Designing a nanobody against orotidine 5'-phosphate decarboxylase

The target was orotidine 5'-phosphate decarboxylase from Pseudomonadota.

Target sequence: MASDNDVMALLRQLDPSSCRVKIGKELFTRYGPDLVRRVADMGFDIFLDLKFHDIPNTVNKAVAAAADLGVWMLTLHAAGGSDMLRAARDAVDNSEHKPLLVAVTLLTSLAENDLAIQGVARSPLEQVQRLASLAQECGMDGVVCSAAEVSELRMLLRKDFLLVTPGIRPQGDAANDQKRIVTPAAAIQQGSDYLVIGRPITRAREPIEKLALIQQEISGVQ

Starting nanobody, numbered sequentially rather than by an antibody scheme: EVQLVESGGGLVQTGGSLRLSCTASGSISNMDRMGWYRQVPGTQYELVAGIWDDGDTIYEDSVKGRFTISRDNAKNTLYLQMNSLKPEDTGMYYCAGKFRGAPVLSWGQGTQVTVSS

A model of the two together, with the target as the first chain:
Amino acid sequence: MASDNDVMALLRQLDPSSCRVKIGKELFTRYGPDLVRRVADMGFDIFLDLKFHDIPNTVNKAVAAAADLGVWMLTLHAAGGSDMLRAARDAVDNSEHKPLLVAVTLLTSLAENDLAIQGVARSPLEQVQRLASLAQECGMDGVVCSAAEVSELRMLLRKDFLLVTPGIRPQGDAANDQKRIVTPAAAIQQGSDYLVIGRPITRAREPIEKLALIQQEISGVQ
Amino acid sequence: EVQLVESGGGLVQTGGSLRLSCTASGSISNMDRMGWYRQVPGTQYELVAGIWDDGDTIYEDSVKGRFTISRDNAKNTLYLQMNSLKPEDTGMYYCAGKFRGAPVLSWGQGTQVTVSS
């Protein structure tokens, strides 16, 4: 359903100065670098969320190629280890464009039993902290983390280490969940630096107005 | 491994005050940052207040102006002064800290704070 015509139509409704755009594996696999360049030509900063995970030399070259596209931020898996993470850092440091490097710690789809099967005896929260510390040690600019992890990671990591939080629902989107839903304001207050908000905006009747409401909510916290 | 032990919790009426203490088995001067977390039944942990080794502090909005975090390196103790307590402040309060070089936070066992209406 996400044709590139549909993507471009949505983006024409949005102001590049008010938001950045995430392009993930599906869109990149379908439309590749050409879509990335067209979105950039509209003035948007791009979060290229491909979650690189491979041997160090391969990630070095993939990150260099992604940096050449002029993207603002890109992701890789912290579980790839220190050599891979440092290879990514080297690739960005040697590139004309300097995207932010943000590591993924654990996929939100993984449960405690999934970790045990992989031979990880520690809890998901402890594993997230260890992977985030590794990412910081290896020179990453930040990590992706859930709202449930933000306050602990803010305390664990350097103050300026970026915390990027997906899975946010704006206030008013769920009838009974204000105390249990992580709103944009709550995530920022807990220490998130960037929020990733998808369907609440892309499926809104008027995406521009929905985005403005979210921005107003965030401004009231800061 | 440093052990953190909280004390000072208890039952208090709305509007009252408590002072929580957190004592470390090792020197807290080796902790880059420390903080107080709380868990209210049915919720996730939340950071109540944090203090960094440079003296910077952070407070959750609902406690700003009522709570004060401080550390006394000579007494090896982290404090949380809680004033004007409200029933919604009820919960288990945990001391946590990041030891220099550690990949994870160290946690205490918690102290219960109950605010009656």
């Amino acid at each position: 359903m996400a044709s590139d015509n549909d993507v471009m139509a949505l983006l024409r409704q949005l102001d590049p100065s008010s938001c950045r755009v995430k392009i993930g594996k599906e869109l990149f696999t379908r439309y590749g670098p050409d879509l990335v360049r067209r979105v950039a030509d509209m003035g948007f900063d791009i979060f290229l969320d491909l979650k690189f995970h491979d041997i160090p030399n391969t990630v070095n070259k993939a990150v260099a190629a992604a940096a050449d596209l002029g993207v603002w931020m890109l992701t890789l898996h912290a579980a790839g280890g220190s050599d891979m993470l440092r290879a990514a850092r080297d690739a960005v440091d040697n590139s004309e464009h300097k995207p932010l490097l943000v590591a993924v710690t654990l996929l939100t789809s993984l449960a405690e039993n999934d970790l045990a099967i992989q031979g990880v005896a520690r809890s998901p929260l402890e594993q997230v902290q260890r992977l985030a510390s590794l990412a910081q040690e290896c020179g990453m600019d930040g990590v992706v983390c859930s709202a449930a992890e933000v306050s602990e990671l803010r305390m664990l990591l350097r103050k300026d280490f970026l915390l990027v939080t997906p899975g946010i629902r704006p206030q008013g989107d769920a009838a009974n969940d204000q105390k249990r839903i992580v709103t944009p304001a709550a995530a920022i207050q807990q220490g998130s630096d960037y929020l990733v908000i998808g369907r609440p905006i892309t499926r809104a009747r008027e995406p521009i107005e929905k985005l403005a409401l979210i921005q107003q909510e965030i401004s009231g916290v800061q | 491994e440093v052990q953190l032990v909280e004390s000072g919790g208890g039952l208090v009426q709305t509007g009252g005050s408590l002072r929580l203490s957190c004592t470390a088995s090792g020197s807290i001067s080796n902790m880059d940052r420390m903080g107080w977390y709380r868990q209210v039944p049915g919720t996730q942990y939340e950071l109540v207040a944090g203090i960094w080794d440079d003296g910077d502090t952070i407070y959750e909005d609902s406690v700003k102006g009522r709570f004060t975090i401080s550390r006394d390196n000579a007494k090896n103790t982290l404090y949380l002064q809680m004033n004007s307590l409200k029933p919604e402040d009820t919960g288990m309060y945990y001391c946590a800290g990041k030891f220099r070089g550690a990949p994870v936070l160290s946690w205490g066992q918690g102290t219960q704070v109950t605010v009656s209406s």

All structures and outcomes here came from predictions of the interface, and none was checked by experiment.

The first candidate had phenylalanine in place of Trp52, a CDR2 residue that lay against the target's Met155 and Lys159. It ranked about level with the starting design, which remained the current lead. Phenylalanine touched the same residues, suggesting that a smaller aromatic ring could cover this surface adequately.

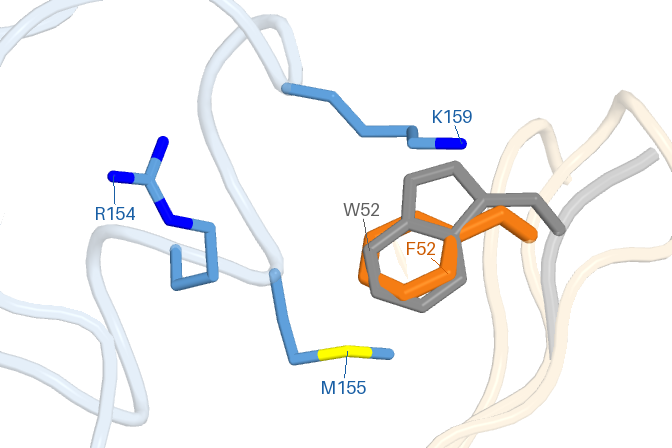
Phenylalanine (orange) in place of the binder's Trp52 (gray), with target residues Arg154, Met155 and Lys159 in blue. These views use one predicted model apiece and draw its polar contacts as dashes; the discussion ignores those that don't recur across predictions.

The next candidate combined alanine in place of Gly35 in CDR1 with tyrosine in place of Pro103 in CDR3. The glycine had only grazed the target's Met155, while the proline rested on target Arg130 and made a backbone hydrogen bond to Ser133. The pair came out ahead in the prediction, and both replacements were carried forward in the current lead. Alanine's methyl group now pressed against Met155. Tyrosine kept the backbone bond, lay along the target helix over Arg130, Ser133 and Leu134, and hydrogen-bonded to Glu137. Closer packing at either site could have helped, but their contributions could not be separated.

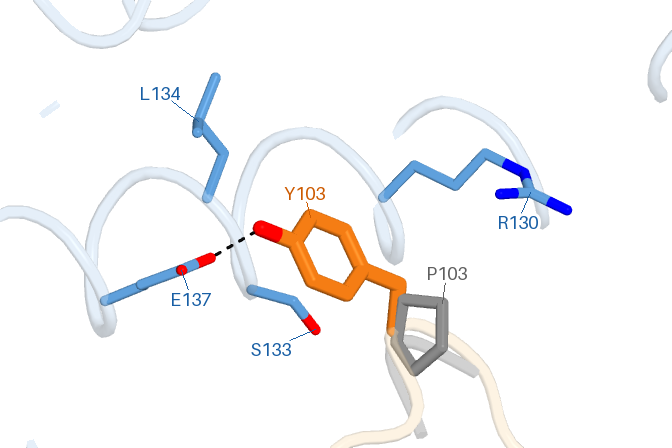
Tyrosine in place of Pro103, with target residues Arg130, Ser133, Leu134 and Glu137.

Tryptophan was then tried in place of Lys98, a CDR3 residue that leaned on the target's Leu156. This candidate scored far below the current lead. No reliable bound arrangement was predicted, so there were no new contacts to inspect. Lysine can pack through its slender, flexible hydrocarbon stem, and a rigid double ring may not have fitted the same space.

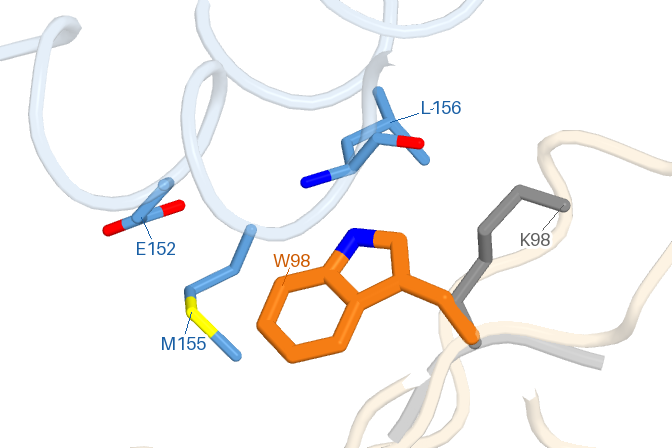
Tryptophan in place of Lys98, overlaid on the earlier design's pose, with target residues Glu152, Met155 and Leu156.

Further along CDR3, phenylalanine went in place of Leu105. The leucine's side chain sat against the target's Glu152 and Leu156, and its backbone hydrogen-bonded to Gln129. Predicted affinity was lower than for the current lead. The ring touched target Met155 and Leu156 but gave up the Glu152 contact and the Gln129 bond. Elsewhere, the binder's Tyr37 lost its hold on target Ser151, and Met155 traded contact with binder Ala35 for binder Leu47. The larger side chain probably nudged the surfaces out of alignment.

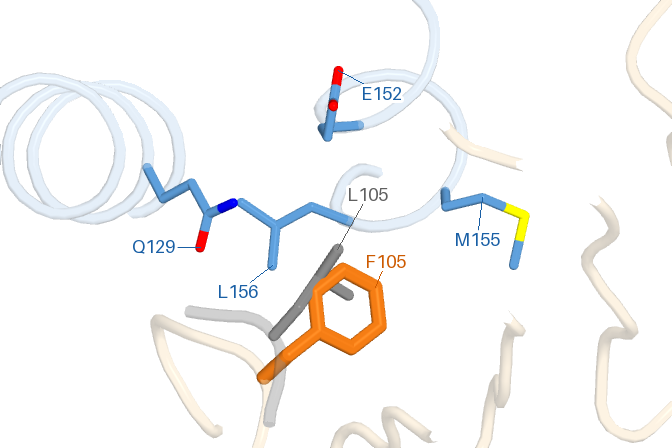
Phenylalanine in place of Leu105, with target residues Gln129, Glu152, Met155 and Leu156.

Another candidate carried tryptophan in place of Arg33 in CDR1. The arginine lay on the target's Met155 and hydrogen-bonded to the backbone of Met155, Leu156 and Leu157, where a helix gave way to a loop. The design ranked far lower than the current lead, and it could not be placed on the target with confidence. Helix ends often expose carbonyl oxygens, and a bulky indole was plausibly unable to approach them as arginine had.

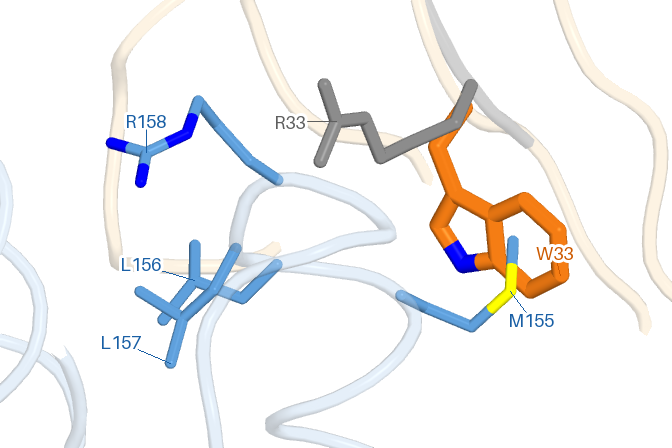
Tryptophan in place of Arg33, overlaid on the earlier design's pose, with target residues Met155, Leu156, Leu157 and Arg158.

Isoleucine in place of Arg33 altered the same link to the target's backbone. This candidate was inferior to the current lead by the score. Isoleucine still touched target Met155, as the binder's Leu47 now did, but the hydrogen bonds from position 33 were gone. A hydrocarbon side chain cannot donate such bonds, which likely explained the decline.

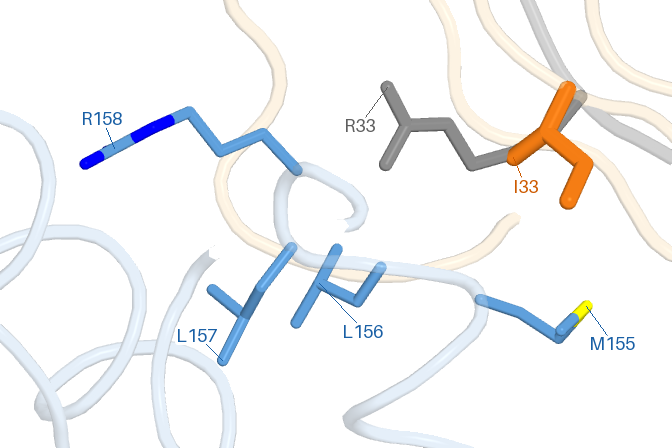
Isoleucine in place of Arg33, with target residues Met155, Leu156, Leu157 and Arg158.

Next came tyrosine in place of Leu105, the residue that contacted the target's Gln129, Glu152 and Leu156. It came out far behind the current lead in the prediction and yielded no trustworthy model of the complex. As with phenylalanine, the ring may have been too large, with the added difficulty of accommodating a polar hydroxyl.

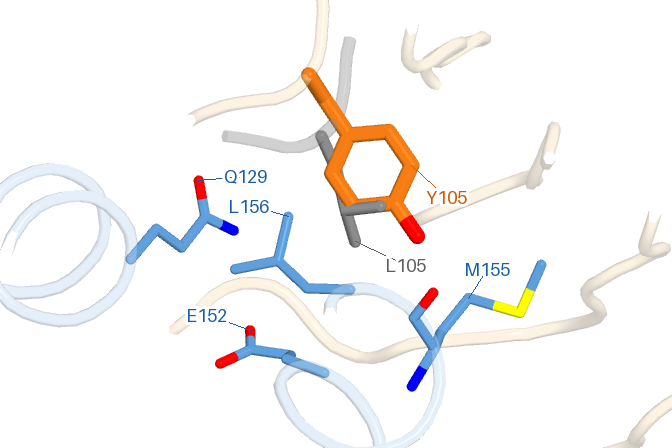
Tyrosine in place of Leu105, with target residues Gln129, Glu152, Met155 and Leu156.

Valine in place of Leu105 shortened the side chain that spanned the target's Glu152 and Leu156. Predicted affinity was much lower than the current lead's. Valine kept the Gln129 bond and the Leu156 contact but no longer reached Glu152. The binder's Tyr37 shifted its packing from target Ser151 to Met155, while binder Gln44 and Trp52 lost touch with target Ala148 and Met155, respectively. With both larger and smaller residues faring worse, the site appeared to suit leucine's particular length and shape.

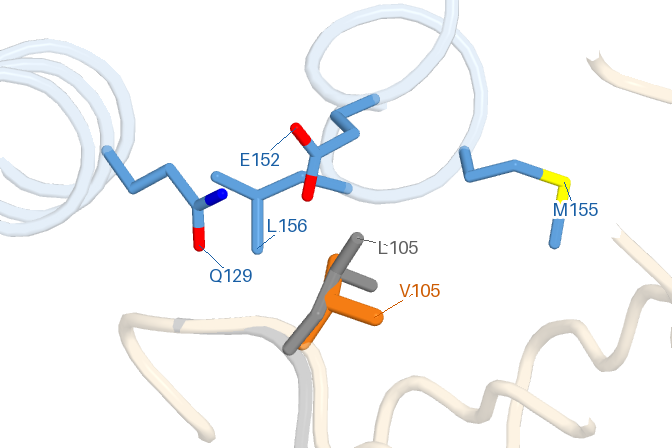
Valine in place of Leu105, with target residues Gln129, Glu152, Met155 and Leu156.

In CDR2, tyrosine was put in place of Ile51, which had only marginal contact with the target's Met155. The score was essentially unchanged, and the current lead was kept. Tyrosine likewise hardly reached the target. The binder's Leu47 moved from target Ser151 to Met155, and binder Arg33 lost its bond to target Leu156. Position 51 probably tolerated the change because its side chain contributed little to the interface.

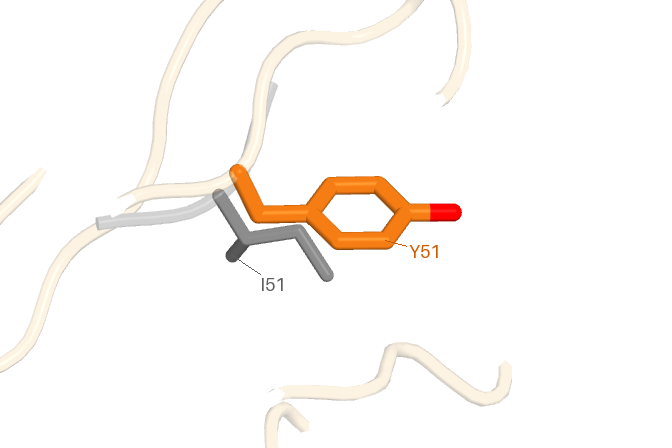
Tyrosine in place of Ile51, with no target residue near enough to be drawn.

The following candidate had tyrosine in place of Asp56, a CDR2 residue that formed a salt bridge with the target's Lys159. It scored far below the current lead, and no dependable binding geometry emerged. The replacement removed a negative charge beside the lysine, so the result suggested that this pairing mattered even with the binder's Asp54 still present. The ring's bulk could also have contributed.

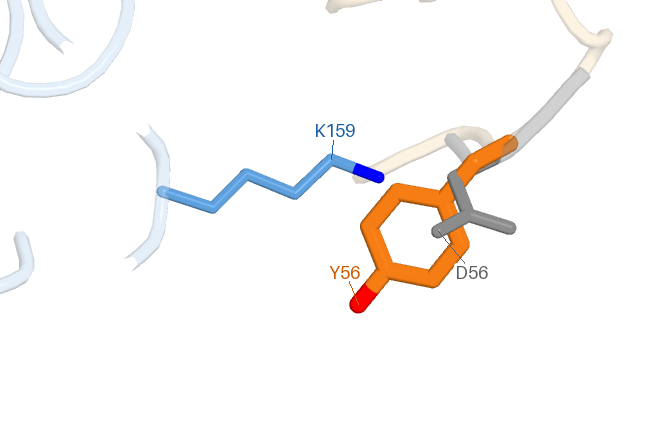
Tyrosine in place of Asp56, overlaid on the earlier design's pose, with target residue Lys159.

Asparagine was then placed at the helix end, in place of the Arg33 that bonded to the target backbone from Met155 to Leu157. This candidate ranked higher and became the current lead. Asparagine kept the bonds to Met155 and Leu157 and the packing against Met155, though not the bond to Leu156. Around it, the binder's Leu47 moved from target Ser151 to Met155, binder Trp52 reached target Arg154, and binder Asp56 settled against target Lys159, while binder Gln44 left target Ala148. A short amide may have let this region sit more snugly while still donating hydrogen bonds, something neither isoleucine nor bulky tryptophan seemed able to offer. A positive charge was evidently unnecessary here.

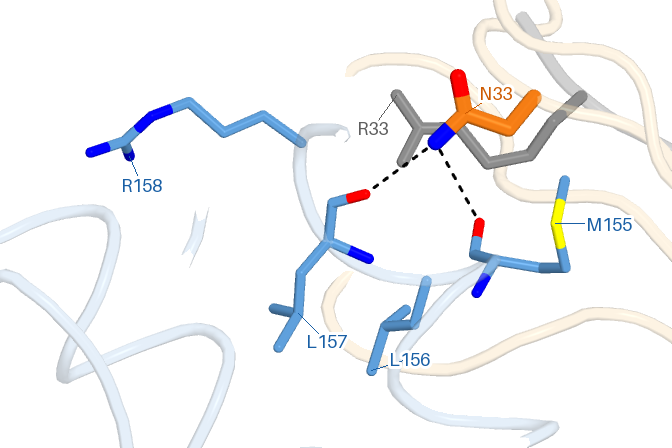
Asparagine in place of Arg33, with target residues Met155, Leu156, Leu157 and Arg158.

On that background, methionine went in place of Ala35, whose methyl group touched the target's Met155. The candidate came out behind in the prediction. Methionine also contacted Met155, the binder's Tyr37 gained a bond to the backbone of target Glu152, and binder Leu47 regained target Ser151. However, binder Asn33 lost its bond to target Leu157, and binder Asp56 lost its packing against target Lys159. The longer side chain may have propped open the fit around the target loop.

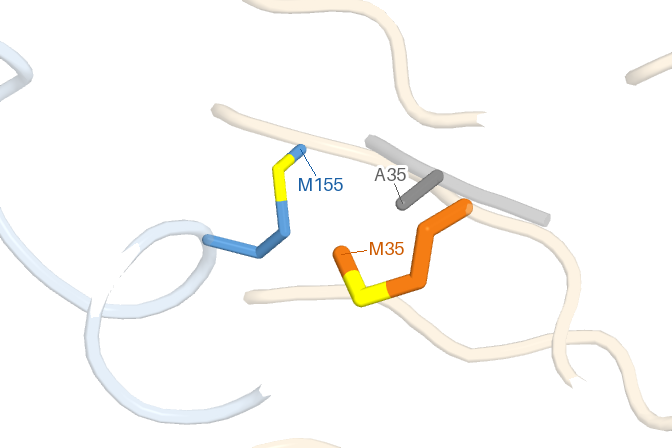
Methionine in place of Ala35, with target residue Met155.

A double replacement in CDR3 put alanine in place of Val104 and proline in place of Leu105. The valine had rested on the target's Gln129 and Arg130, and the leucine had bonded to Gln129 while touching Glu152 and Leu156. By the score, this candidate was greatly inferior to the current lead. Alanine only brushed Gln129 and Leu156, proline touched Gln129 without bonding to it, and the binder's Trp107 came away from Glu152. Both side chains offered less reach, and proline has no backbone NH to donate, so either replacement could have been costly.

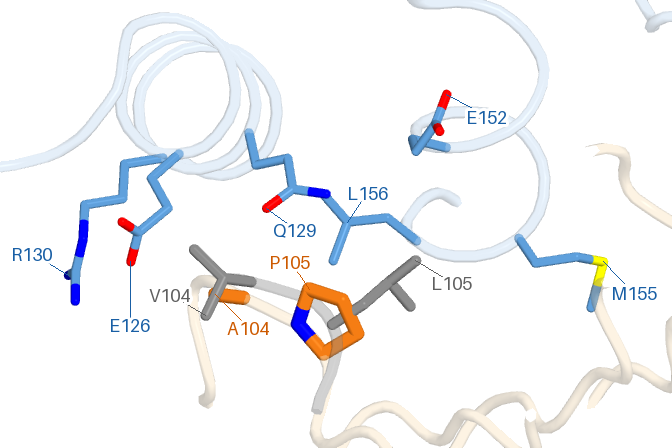
Proline in place of Leu105 and alanine in place of Val104, with target residues Glu126, Gln129, Arg130, Glu152, Met155 and Leu156.

Isoleucine in place of Met34 was paired with phenylalanine in place of Lys98. The CDR1 methionine had scarcely reached the target's Met155, whereas the lysine lay against Leu156. This candidate ranked far lower than the current lead, and its position on the target remained uncertain. The result echoed tryptophan at position 98 and was consistent with poor room for a ring there, although an effect of Ile34 could not be excluded.

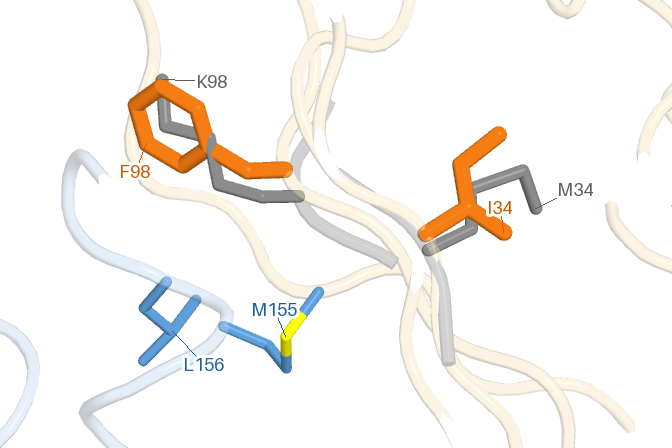
Phenylalanine in place of Lys98 and isoleucine in place of Met34, with target residues Met155 and Leu156.

Another candidate had leucine in place of Gly50 and isoleucine in place of Val104. The CDR2 glycine had made only slight contact with the target's Met155, and the valine sat on Gln129 and Arg130. Predicted affinity was lower than the current lead's. Leucine now pressed on Met155, and isoleucine extended to target Glu126. The binder's Tyr37 gained hydrogen bonds to target Ser151 and Glu152, but binder Leu47 and Trp52 both lost Met155, and binder Asn33 lost its bond to target Leu157. Leu50 may have displaced its neighbours from the methionine, though neither replacement was tested alone.

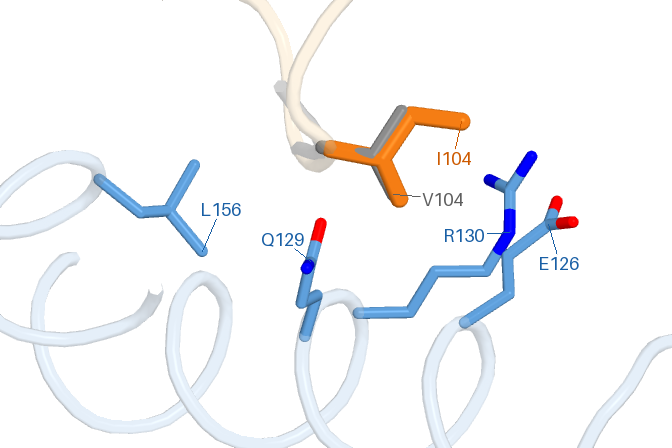
Isoleucine in place of Val104, with target residues Glu126, Gln129, Arg130 and Leu156.

Tyrosine in place of Trp52 was combined with proline in place of Tyr103, restoring the starting residue there. The tryptophan had covered the target's Arg154, Met155 and Lys159, and the old tyrosine had contacted Arg130, Ser133, Leu134 and Glu137. The candidate scored about even with the current lead, which was retained. Tyr52 kept the tryptophan's partners, Pro103 held only Arg130 and the backbone bond to Ser133, and binder Asp56 lost its packing against Lys159. Either the extra contacts of Tyr103 were worth little, which would point to Ala35 for the earlier gain, or Tyr52 made up for their loss.

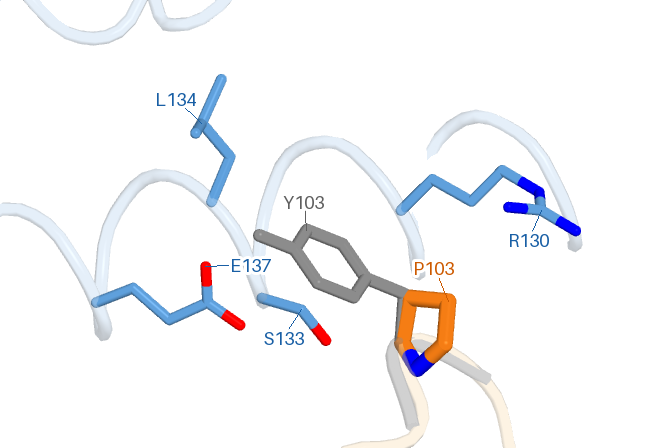
Proline in place of Tyr103, with target residues Arg130, Ser133, Leu134 and Glu137.

The best design overall therefore carried asparagine in place of Arg33, alanine in place of Gly35 and tyrosine in place of Pro103. It ranked far higher than the starting nanobody, and its interface was predicted with confidence.

Final sequence: EVQLVESGGGLVQTGGSLRLSCTASGSISNMDNMAWYRQVPGTQYELVAGIWDDGDTIYEDSVKGRFTISRDNAKNTLYLQMNSLKPEDTGMYYCAGKFRGAYVLSWGQGTQVTVSS

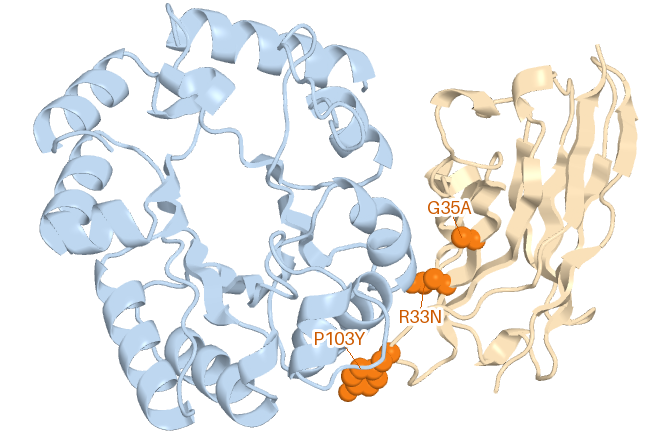
The whole final complex, with the target in pale blue, the binder in pale orange and the side chains that differ from the start as orange spheres.

Taken together, the predictions favored a binder that fitted closely around the target's Met155 and Leu156 and the loop after them. At binder position 33 they preferred a compact hydrogen-bond donor, asparagine, facing the target backbone. Near Met155 they favored small residues, alanine at 35 and glycine at 50, alongside an aromatic ring at 52, where tryptophan, phenylalanine and possibly tyrosine served similarly. The binder's Asp54 and Asp56 supplied negative charge for target Lys159.

In CDR3, the predictions favored slender lysine at 98 and, most consistently, leucine at 105, which spanned target Glu152 and Leu156 while its backbone bonded to Gln129. The binder's Tyr103 and Val104 covered the helix around target Arg130, although the need for tyrosine was unproven. Framework residues Tyr37, Leu47, Asp61 and Trp107 completed the binder's interface but were never varied. The changes to avoid, as predicted, were aromatic rings at binder positions 33, 56, 98 and 105, a purely hydrophobic residue at 33, a shorter residue at 105, and added bulk at 35 or perhaps 50, where new contacts came with the loss of existing ones.